Designing an antibody against pullulanase

The target is pullulanase from Bacillales, possibly a single domain of it: MLAISSYTVEQIRDPFGIIAGNRYEFMINLEIPEEDELYSENGVSVRAVVKEADGEVSIVTYDVMETTTQRILEFDLEDDEEEELAAFCKEHLPEG

The starting antibody Fv, numbered sequentially along each chain: VH: EVQLVQSGAEVKKPGESLKISCKGSGYTFTYYALGWVRQMPGKGLEWMGIILLIESGTRYSPSFQGQVTISADKSISTAYLQWSSLKASDTAMYYCARMRFSSTYGEFWGQGTLVTVSS VL: DIVMTQSPDSLAVSLGERATINCKSSQSLYDSSEGQDSLAWYQQKPGQPPKLLIYWSSIRASGVPDRFSGSGSGTDFTLTISSLQAEDVAVYYCQQGVGGIITFGQGTKVEIK

Structure prediction before any mutation:
């Protein structure tokens, strides 16, 4: 279960006309308990790129990082956490 | 720190193949487009093409379509520029550039790879 | 294809004086999806790769000194160096990216008079 405290979203534009459909970049801030191995005093965020096509949303890529430094943490989300991330992004896409 | 490190200078003969590289570090390689730019000796800048790494799509300048191949190996954060058969007119400096996010502006540039093609 | 024409091809300017470089495009560079003109300026010093100075016609890139400014719209654009410094000796290029095709101007060489 991801504890999400805040997020931002921005549409990624393809000025080269290579891809069709919609891509979005989410910056998602997490609340991590101090006892968790992922905990950082600098905060923890997920930077995710999602693809939206025909009402379907999937994660293209993501990074887990420290919020204030943007240092990438070598941490992989569990399968259920990735599903949760995708569901969150689908619910929070900008109104077009 | 964002860095683009290109492969070393090449001296080749006409008709030989060549593949030069550009390795990105200090950022998430697949989030950004990476372009190739040619500069012939004493001349200006020429855009050759782009690879959109998030989906591995390419687009070439009309002047370079069919003349070179742009590719990438995402597992080692490396993009490539490749010729199947070099010509003397391919003698130039070649730059890779990482575009500013969602744009056509080269924000970070590699140091350049000098390619010399002579008989 | 959008043709980018710079003027002059070269100029010599005394230290501390103003340098002005013009760039004209064969078509409007206005990008309606972004609401801005798709025009950038680059500096290339001898033996170095290009460095981004200005994007979206007038926005200064990070770390670029205040003496560099971009202006113009549509088809006519200007790069201004308000007080030329010795380290500003370089070739300057304008660039457009409308429609996903990038073209550069031919370059303007700036020298100390």
């Amino acid at each position: 279960m991801l504890a999400i405290s805040s997020y931002t979203v921005e549409q990624i534009r393809d000025p080269f006309g290579i891809i069709a459909g919609n891509r979005y970049e989410f910056m998602i801030n997490l609340e991590i308990p101090e006892e968790d191995e992922l905990y950082s005093e600098n905060g923890v965020s997920v930077r995710a790129v999602v693809k939206e096509a025909d009402g379907e949303v999937s994660i293209v890529t993501y990074d887990v990082m420290e919020t204030t430094t943007q240092r990438i943490l070598e941490f992989d989300l569990e399968d259920d956490e990735e599903e949760e991330l995708a569901a969150f992004c689908k619910e929070h896409l900008p109104e077009g | 720190e964002v860095q683009l490190v290109q492969s070393g200078a090449e001296v080749k003969k006409p008709g030989e193949s060549l593949k030069i590289s550009c390795k990105g570090s200090g950022y998430t390689f697949t989030y950004y487009a990476l372009g190739w730019v040619r500069q012939m000796p004493g001349k200006g800048l020429e855009w050759m093409g782009i690879i959109l790494l998030i989906e591995s799509g390419t687009r070439y300048s009309p002047s370079f379509q069919g003349q070179v191949t742009i590719s990438a190996d995402k597992s080692i954060s490396t993009a490539y520029l490749q010729w199947s058969s070099l010509k003397a007119s391919d003698t130039a400096m070649y730059y890779c550039a990482r575009m500013r996010f969602s744009s056509t502006y080269g924000e970070f540039w590699g140091q350049g790879t000098l390619v010399t093609v002579s008989s | 294809d959008i043709v980018m024409t710079q003027s002059p091809d070269s100029l010599a300017v005394s230290l501390g004086e103003r340098a002005t470089i013009n760039c004209k495009s064969s078509q409007s560079l206005y990008d309606s999806s972004e609401g801005q003109d798709s025009l950038a300026w680059y500096q290339q010093k001898p033996g170095q790769p290009p460095k981004l100075l200005i994007y979206w016609s007038s926005i200064r890139a990070s770390g670029v000194p205040d003496r560099f400014s971009g202006s113009g719209s549509g088809t006519d654009f200007t790069l201004t160096i308000s007080s030329l410094q010795a380290e500003d000796v370089a070739v300057y290029y304008c660039q457009q990216g409308v429609g996903g095709i990038i073209t550069f101007g031919q370059g303007t060489k700036v020298e100390i008079k």

All structures and binding outcomes here are computational predictions, and none comes from an assay.

Is heavy Y31K with light E34Q expected to increase affinity for the target? No; a decrease is expected. In the starting design, heavy Tyr31 in CDR-H1 lies against the target's Arg47, Val49 and Thr61 and hydrogen-bonds to the Arg47 backbone. Light Glu34 in CDR-L1 forms a salt bridge with the target's Arg13. The variant gives up both a ring and a charge pair, but it cannot be placed reliably on the target, so its contacts are unknown.

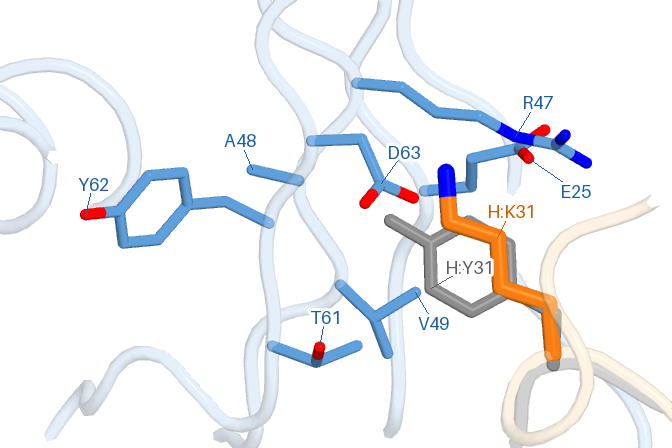
Heavy Y31K overlaid on the earlier pose near the target's Arg47, Val49 and Thr61, with the old side chain gray, the new one orange and target residues blue. The close-ups each come from a single predicted structure, whose polar contacts are dashed; some don't hold up in repeat predictions, and the text doesn't count them.

In which direction does heavy Y31F/A33Y push predicted binding? Upward. Heavy Phe31 gives up the tyrosine's hydrogen bond but extends its contact to the target's Tyr62 and Asp63. Also in CDR-H1, Ala33 only grazed the target's Phe16, whereas Tyr33 rests against it and hydrogen-bonds to Asp14. Broader coverage by rings plausibly helps, though neither substitution can be credited alone. This variant becomes the baseline.

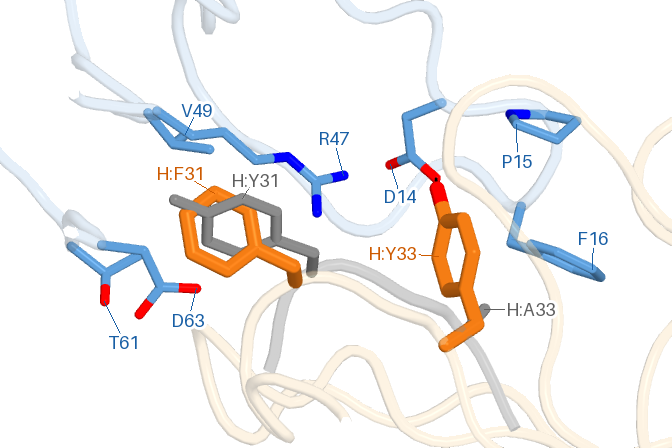
Heavy Y31F/A33Y beside the target's Asp14, Phe16, Arg47, Val49 and Thr61.

Would heavy S102Q with light S33E make the binder better? Probably not; the prediction looks worse. Heavy Ser102 in CDR-H3 holds the target's Arg13 backbone through both its side chain and its own backbone. Glutamine reaches the target's Ile12 but loses the backbone-to-backbone bond, suggesting that a short residue fits this loop better. Light Glu33, like the serine before it, only brushes Arg13.

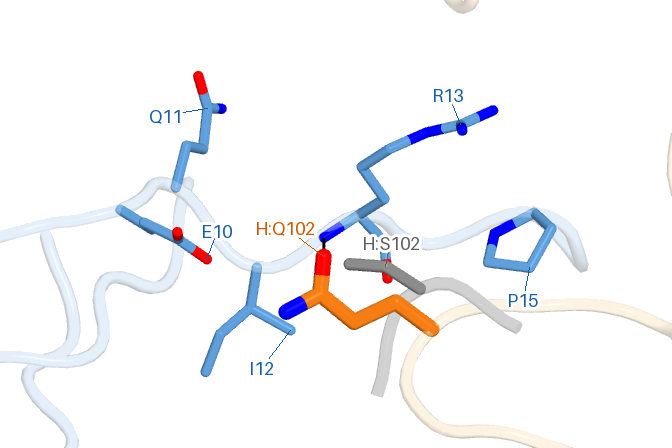
Heavy S102Q near the target's Ile12, Arg13 and Pro15.

Should heavy R59A with light S33Y/G100I raise affinity? No; a decrease is expected. Heavy Arg59 in CDR-H2 hydrogen-bonds to the backbone of the target's Phe16, which an alanine side chain cannot do. Replacing light Gly100 in CDR-L3 loses a backbone bond to the target's Pro15. Light Tyr33 gains contact with the target's Arg13, apparently too little to compensate.

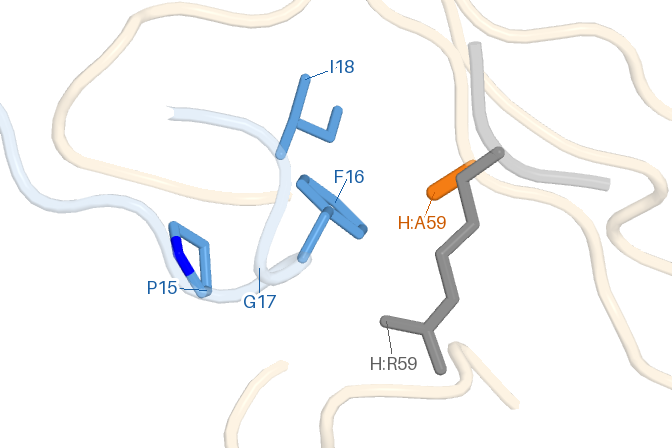
Heavy R59A beside the target's Phe16, Gly17 and Ile18.

Which way does heavy I54Y/E55D move predicted binding? Upward. In CDR-H2, heavy Ile54 touched the target's Val60, while Tyr54 spreads across Arg23, Val49, Val60 and Thr61. Heavy Asp55 keeps the salt bridge that glutamate made with Arg23. The larger ring is the likelier source of the gain, since a flat side chain can cover several neighboring strand residues. Both substitutions enter the baseline.

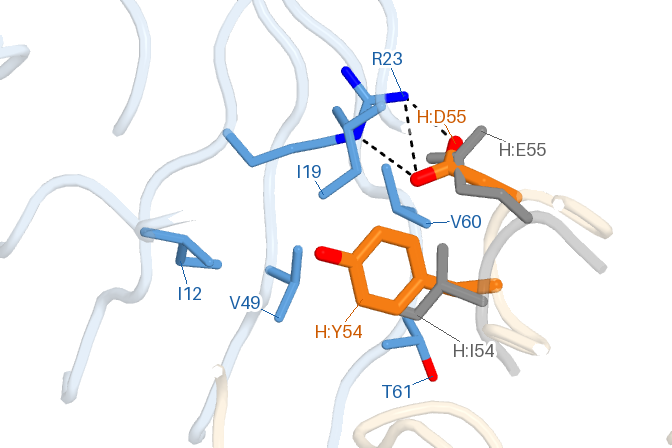
Heavy I54Y/E55D against the target's Arg23, Val49, Val60 and Thr61.

Would heavy Y54F/F101H improve the binder? Probably not; it looks worse in the model. Heavy Phe54 leaves the target's Thr61 and picks up Ile12 and Ile19. In CDR-H3, heavy Phe101 lay against the target's Ile12 and Glu25, whereas histidine makes only a hydrogen bond to Glu25. That bond may be a poor exchange for nonpolar contact, although the missing hydroxyl at position 54 could also matter.

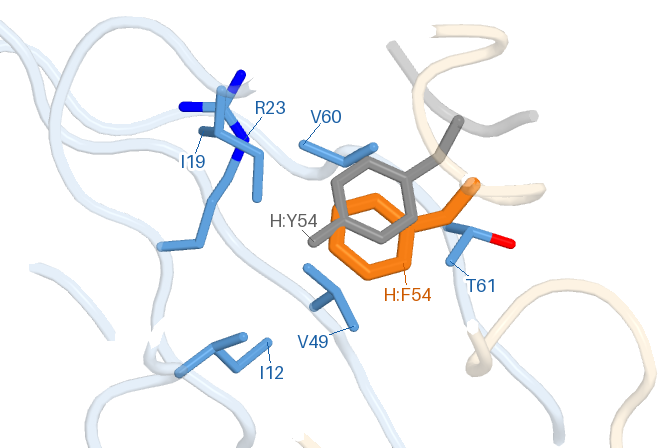
Heavy Y54F among the target's Ile12, Ile19, Arg23, Val49, Val60 and Thr61.

Is heavy D55E/G57L with light E34V expected to increase affinity? Yes, an increase is expected. Heavy position 55 returns to glutamate, still paired with the target's Arg23. In CDR-H2, Leu57 settles onto the target's Ile18, which glycine hardly reached. Light Val34 stays against the target's Arg13 without the salt bridge, and heavy Tyr33 loses its bond to the target's Asp14. Added nonpolar contact may outweigh these polar losses. All three substitutions join the baseline.

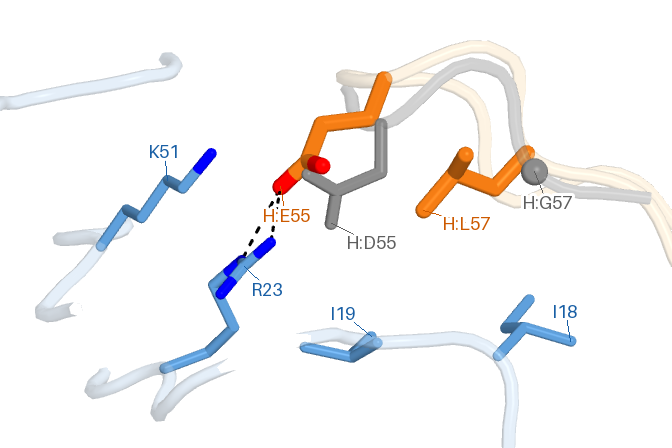
Heavy D55E/G57L near the target's Ile18, Ile19 and Arg23.

In which direction does heavy T58Y with light D31R/S33W push predicted binding? Downward. Heavy Tyr58 in CDR-H2 merely skims the target's Ile18, as threonine did, and light position 31 makes no lasting contact with either charge. Light Trp33 does lean on the target's Arg13. Elsewhere, heavy Thr30 loosens against the target's Thr61 and heavy Leu52 leaves Ile18, but new hydrogen bonds also appear, so the contacts give no clear explanation.

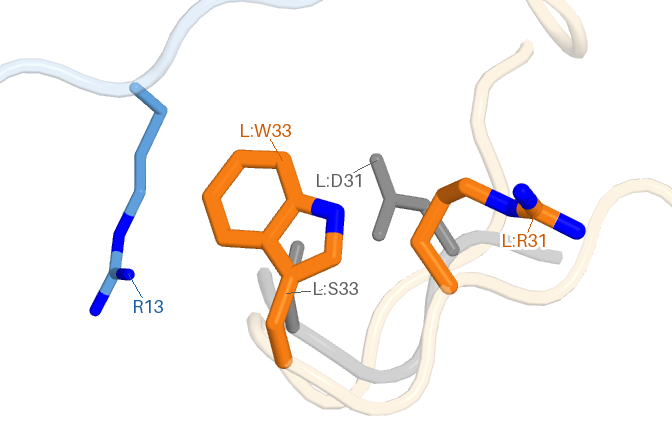
Light D31R/S33W with the target's Arg13.

Would heavy F31A with light G99P/G100P make a better binder? Probably not; the prediction looks far worse. Heavy Phe31 covered the target's Arg47 to Val49 and Thr61 to Asp63, and alanine leaves that patch. Heavy Thr28 and Thr30 also lose their hydrogen bonds to the target's Asp63 and Thr61. The CDR-L3 prolines touch the target's Pro15 and Phe16, but proline has no backbone NH, and light Gly100's bond to Pro15 disappears. Both sites probably contribute.

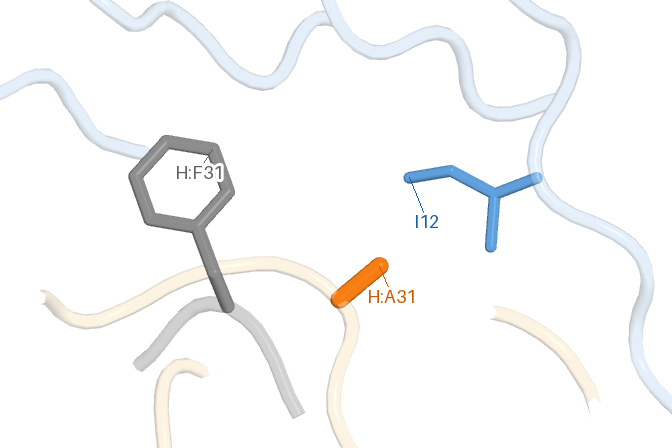
Heavy F31A near the target's Ile12, with the old binder overlaid on the new pose.

Should heavy T30A with light S33E increase affinity? No; a large decrease is expected. Heavy Thr30 in CDR-H1 touches and hydrogen-bonds to the target's Thr61. Alanine does neither, and neighboring Phe31 loses the target's Ala48, Tyr62 and Asp63, hinting that the threonine steadies this loop. Light Glu33 now forms a salt bridge with the target's Arg13, without rescuing the variant.

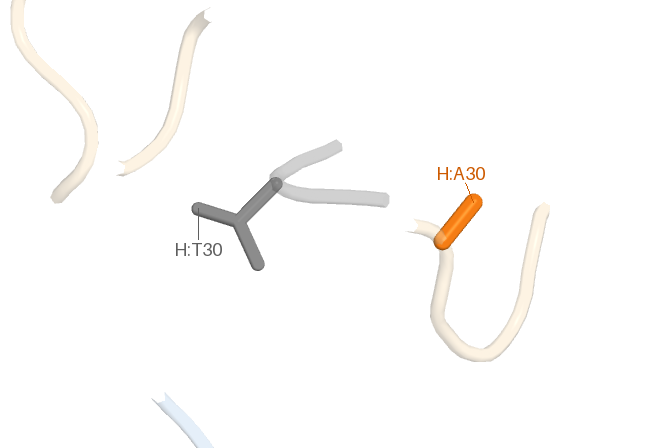
Heavy T30A, with the old binder overlaid on the new pose and no target residue near enough to draw.

Which way does heavy F31Y with light G100N move predicted binding? Sharply downward. Heavy Tyr31 adds hydrogen bonds to the target's Arg47 and Asp63 but loses Ala48 and Tyr62, while heavy Thr28 and Thr30 lose their own bonds. The hydroxyl may compete with them at this strand. Light Asn100 trades glycine's bond to the target's Pro15 for one to the Gly17 backbone, with contact on Phe16. New hydrogen bonds may count for little when they displace existing ones.

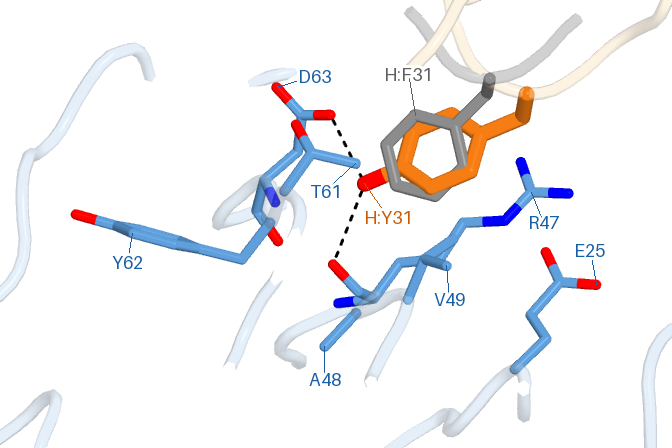
Heavy F31Y beside the target's Arg47, Ala48, Tyr62 and Asp63.

Would heavy T58W/S102E/S103W make the binder better? Probably not; it looks much worse in the model. Like the small residues they replace, heavy Trp58 only grazes the target's Ile18 and Trp103 only grazes Pro15 and Phe16. Heavy Glu102 bonds to the target's Arg13 through its own backbone, losing serine's close fit and side-chain bond without forming a salt bridge. The added bulk seems to find nothing to fill.

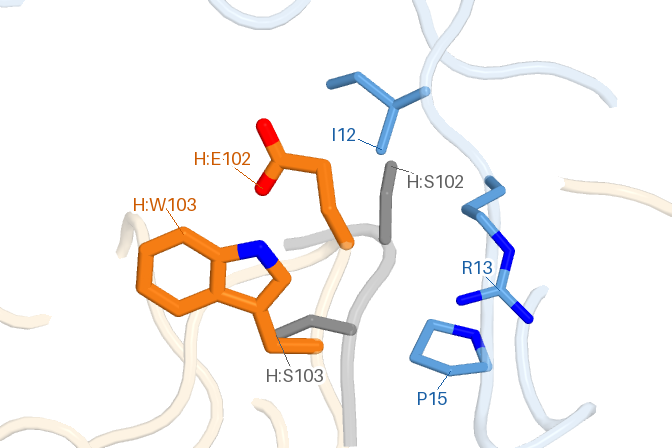
Heavy S102E/S103W near the target's Ile12, Arg13 and Pro15.

Is heavy T30A/F101L expected to increase affinity? No; a decrease is expected. Heavy Ala30 cannot hydrogen-bond to the target's Thr61. In this baseline heavy Phe101 spans the target's Ile12 and Val49, whereas leucine reaches only Ile12. Nonpolar character alone may be insufficient without the ring's reach, though either loss could explain the result.

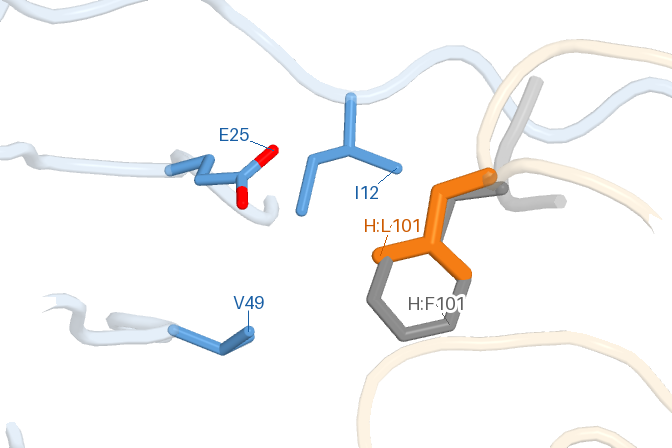
Heavy F101L near the target's Ile12, Glu25 and Val49.

In which direction does heavy T30A/T104V push predicted binding? Steeply downward. Heavy Val104 in CDR-H3, similar in shape to threonine, keeps its contacts with the target's Pro15 and Phe16. Heavy Ala30 still touches the target's Thr61 but lacks the hydrogen bond, and heavy Phe31 slips off Ala48 and Tyr62. Suspicion again falls on T30A, although a role for the hydroxyl at 104 cannot be excluded.

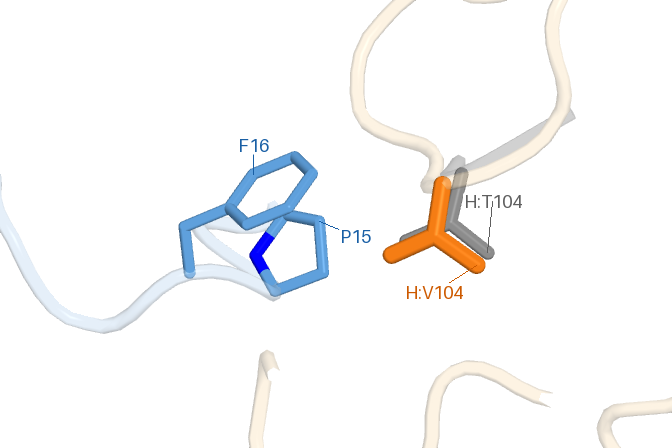
Heavy T104V against the target's Pro15 and Phe16.

Would heavy F31I/L57T/F101V improve the binder? Probably not; the prediction looks worse. Heavy Ile31 touches only the target's Ile12 and Val49, leaving most of the phenylalanine's patch, and heavy Thr28 and Thr30 lose their hydrogen bonds. Heavy Val101 keeps Ile12 but loses Val49, while Thr57 still meets the target's Ile18. Compact, branched side chains seem unable to cover the surface as the rings did.

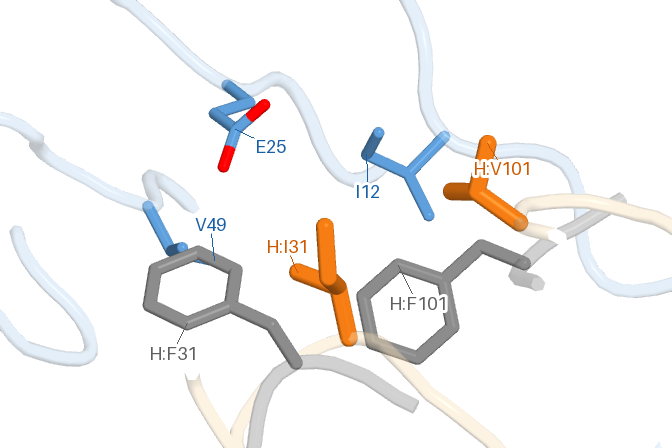
Heavy F31I/F101V near the target's Ile12, Glu25 and Val49, with the old binder overlaid on the new pose.

Should heavy I50T with light G99F raise affinity? No; a decrease is expected. Heavy Thr50 in CDR-H2 still touches the target's Phe16, but is smaller and more polar than isoleucine, probably a poorer partner for that ring. Light Gly99 brushed the target's Pro15, and phenylalanine there finds no stable contact. Heavy Leu52 and Tyr54 also lose contact with the target's Ile18 and Arg23, respectively.

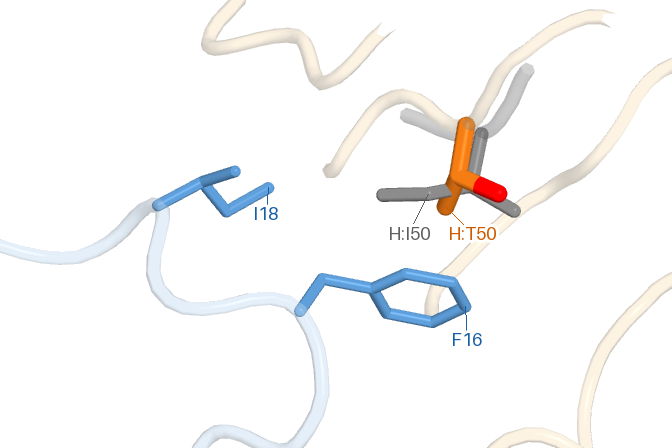
Heavy I50T beside the target's Phe16 and Ile18.

The best design overall carries heavy Y31F/A33Y/I54Y/G57L and light E34V, with heavy position 55 back at its original glutamate. It is predicted to bind far better than the starting design, and its interface is modelled with confidence.

Its sequence is: VH: EVQLVQSGAEVKKPGESLKISCKGSGYTFTFYYLGWVRQMPGKGLEWMGIILLYESLTRYSPSFQGQVTISADKSISTAYLQWSSLKASDTAMYYCARMRFSSTYGEFWGQGTLVTVSS VL: DIVMTQSPDSLAVSLGERATINCKSSQSLYDSSVGQDSLAWYQQKPGQPPKLLIYWSSIRASGVPDRFSGSGSGTDFTLTISSLQAEDVAVYYCQQGVGGIITFGQGTKVEIK

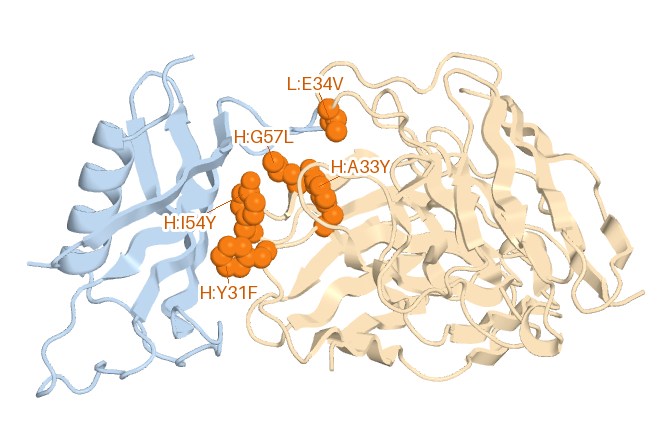
The final complex, with the target pale blue, the binder pale orange and side chains that differ from the start as orange spheres.

On the target's strands, the predictions favor broad rings supported by well-placed polar groups. Heavy Phe31 and Tyr54 cover the surface around the target's Val49 and Thr61, and heavy Phe101 links Val49 to Ile12. Heavy Thr28 and Thr30 supply hydroxyls for the target's Asp63 and Thr61, and an acid at heavy 55 pairs with its Arg23.

On the target's loop, they favor nonpolar cover and backbone hydrogen bonds. Heavy Tyr33, Trp47, Ile50, Met99 and Thr104 and light Ile102 surround the target's Phe16, while heavy Leu52 and Leu57 meet its Ile18. Heavy Ser102, light Gly100 and heavy Arg59 hold the backbone of the target's Arg13, Pro15 and Phe16, respectively. A salt bridge to Arg13 appears dispensable.

The predictions argue against replacing the phenylalanines at heavy 31 and 101, removing the hydroxyl at heavy 30, enlarging heavy Ser102 or light Gly100, and adding bulk at marginal positions such as heavy 58. Because every variant combines substitutions, these preferences are inferred from recurring patterns, and none is established for a single residue.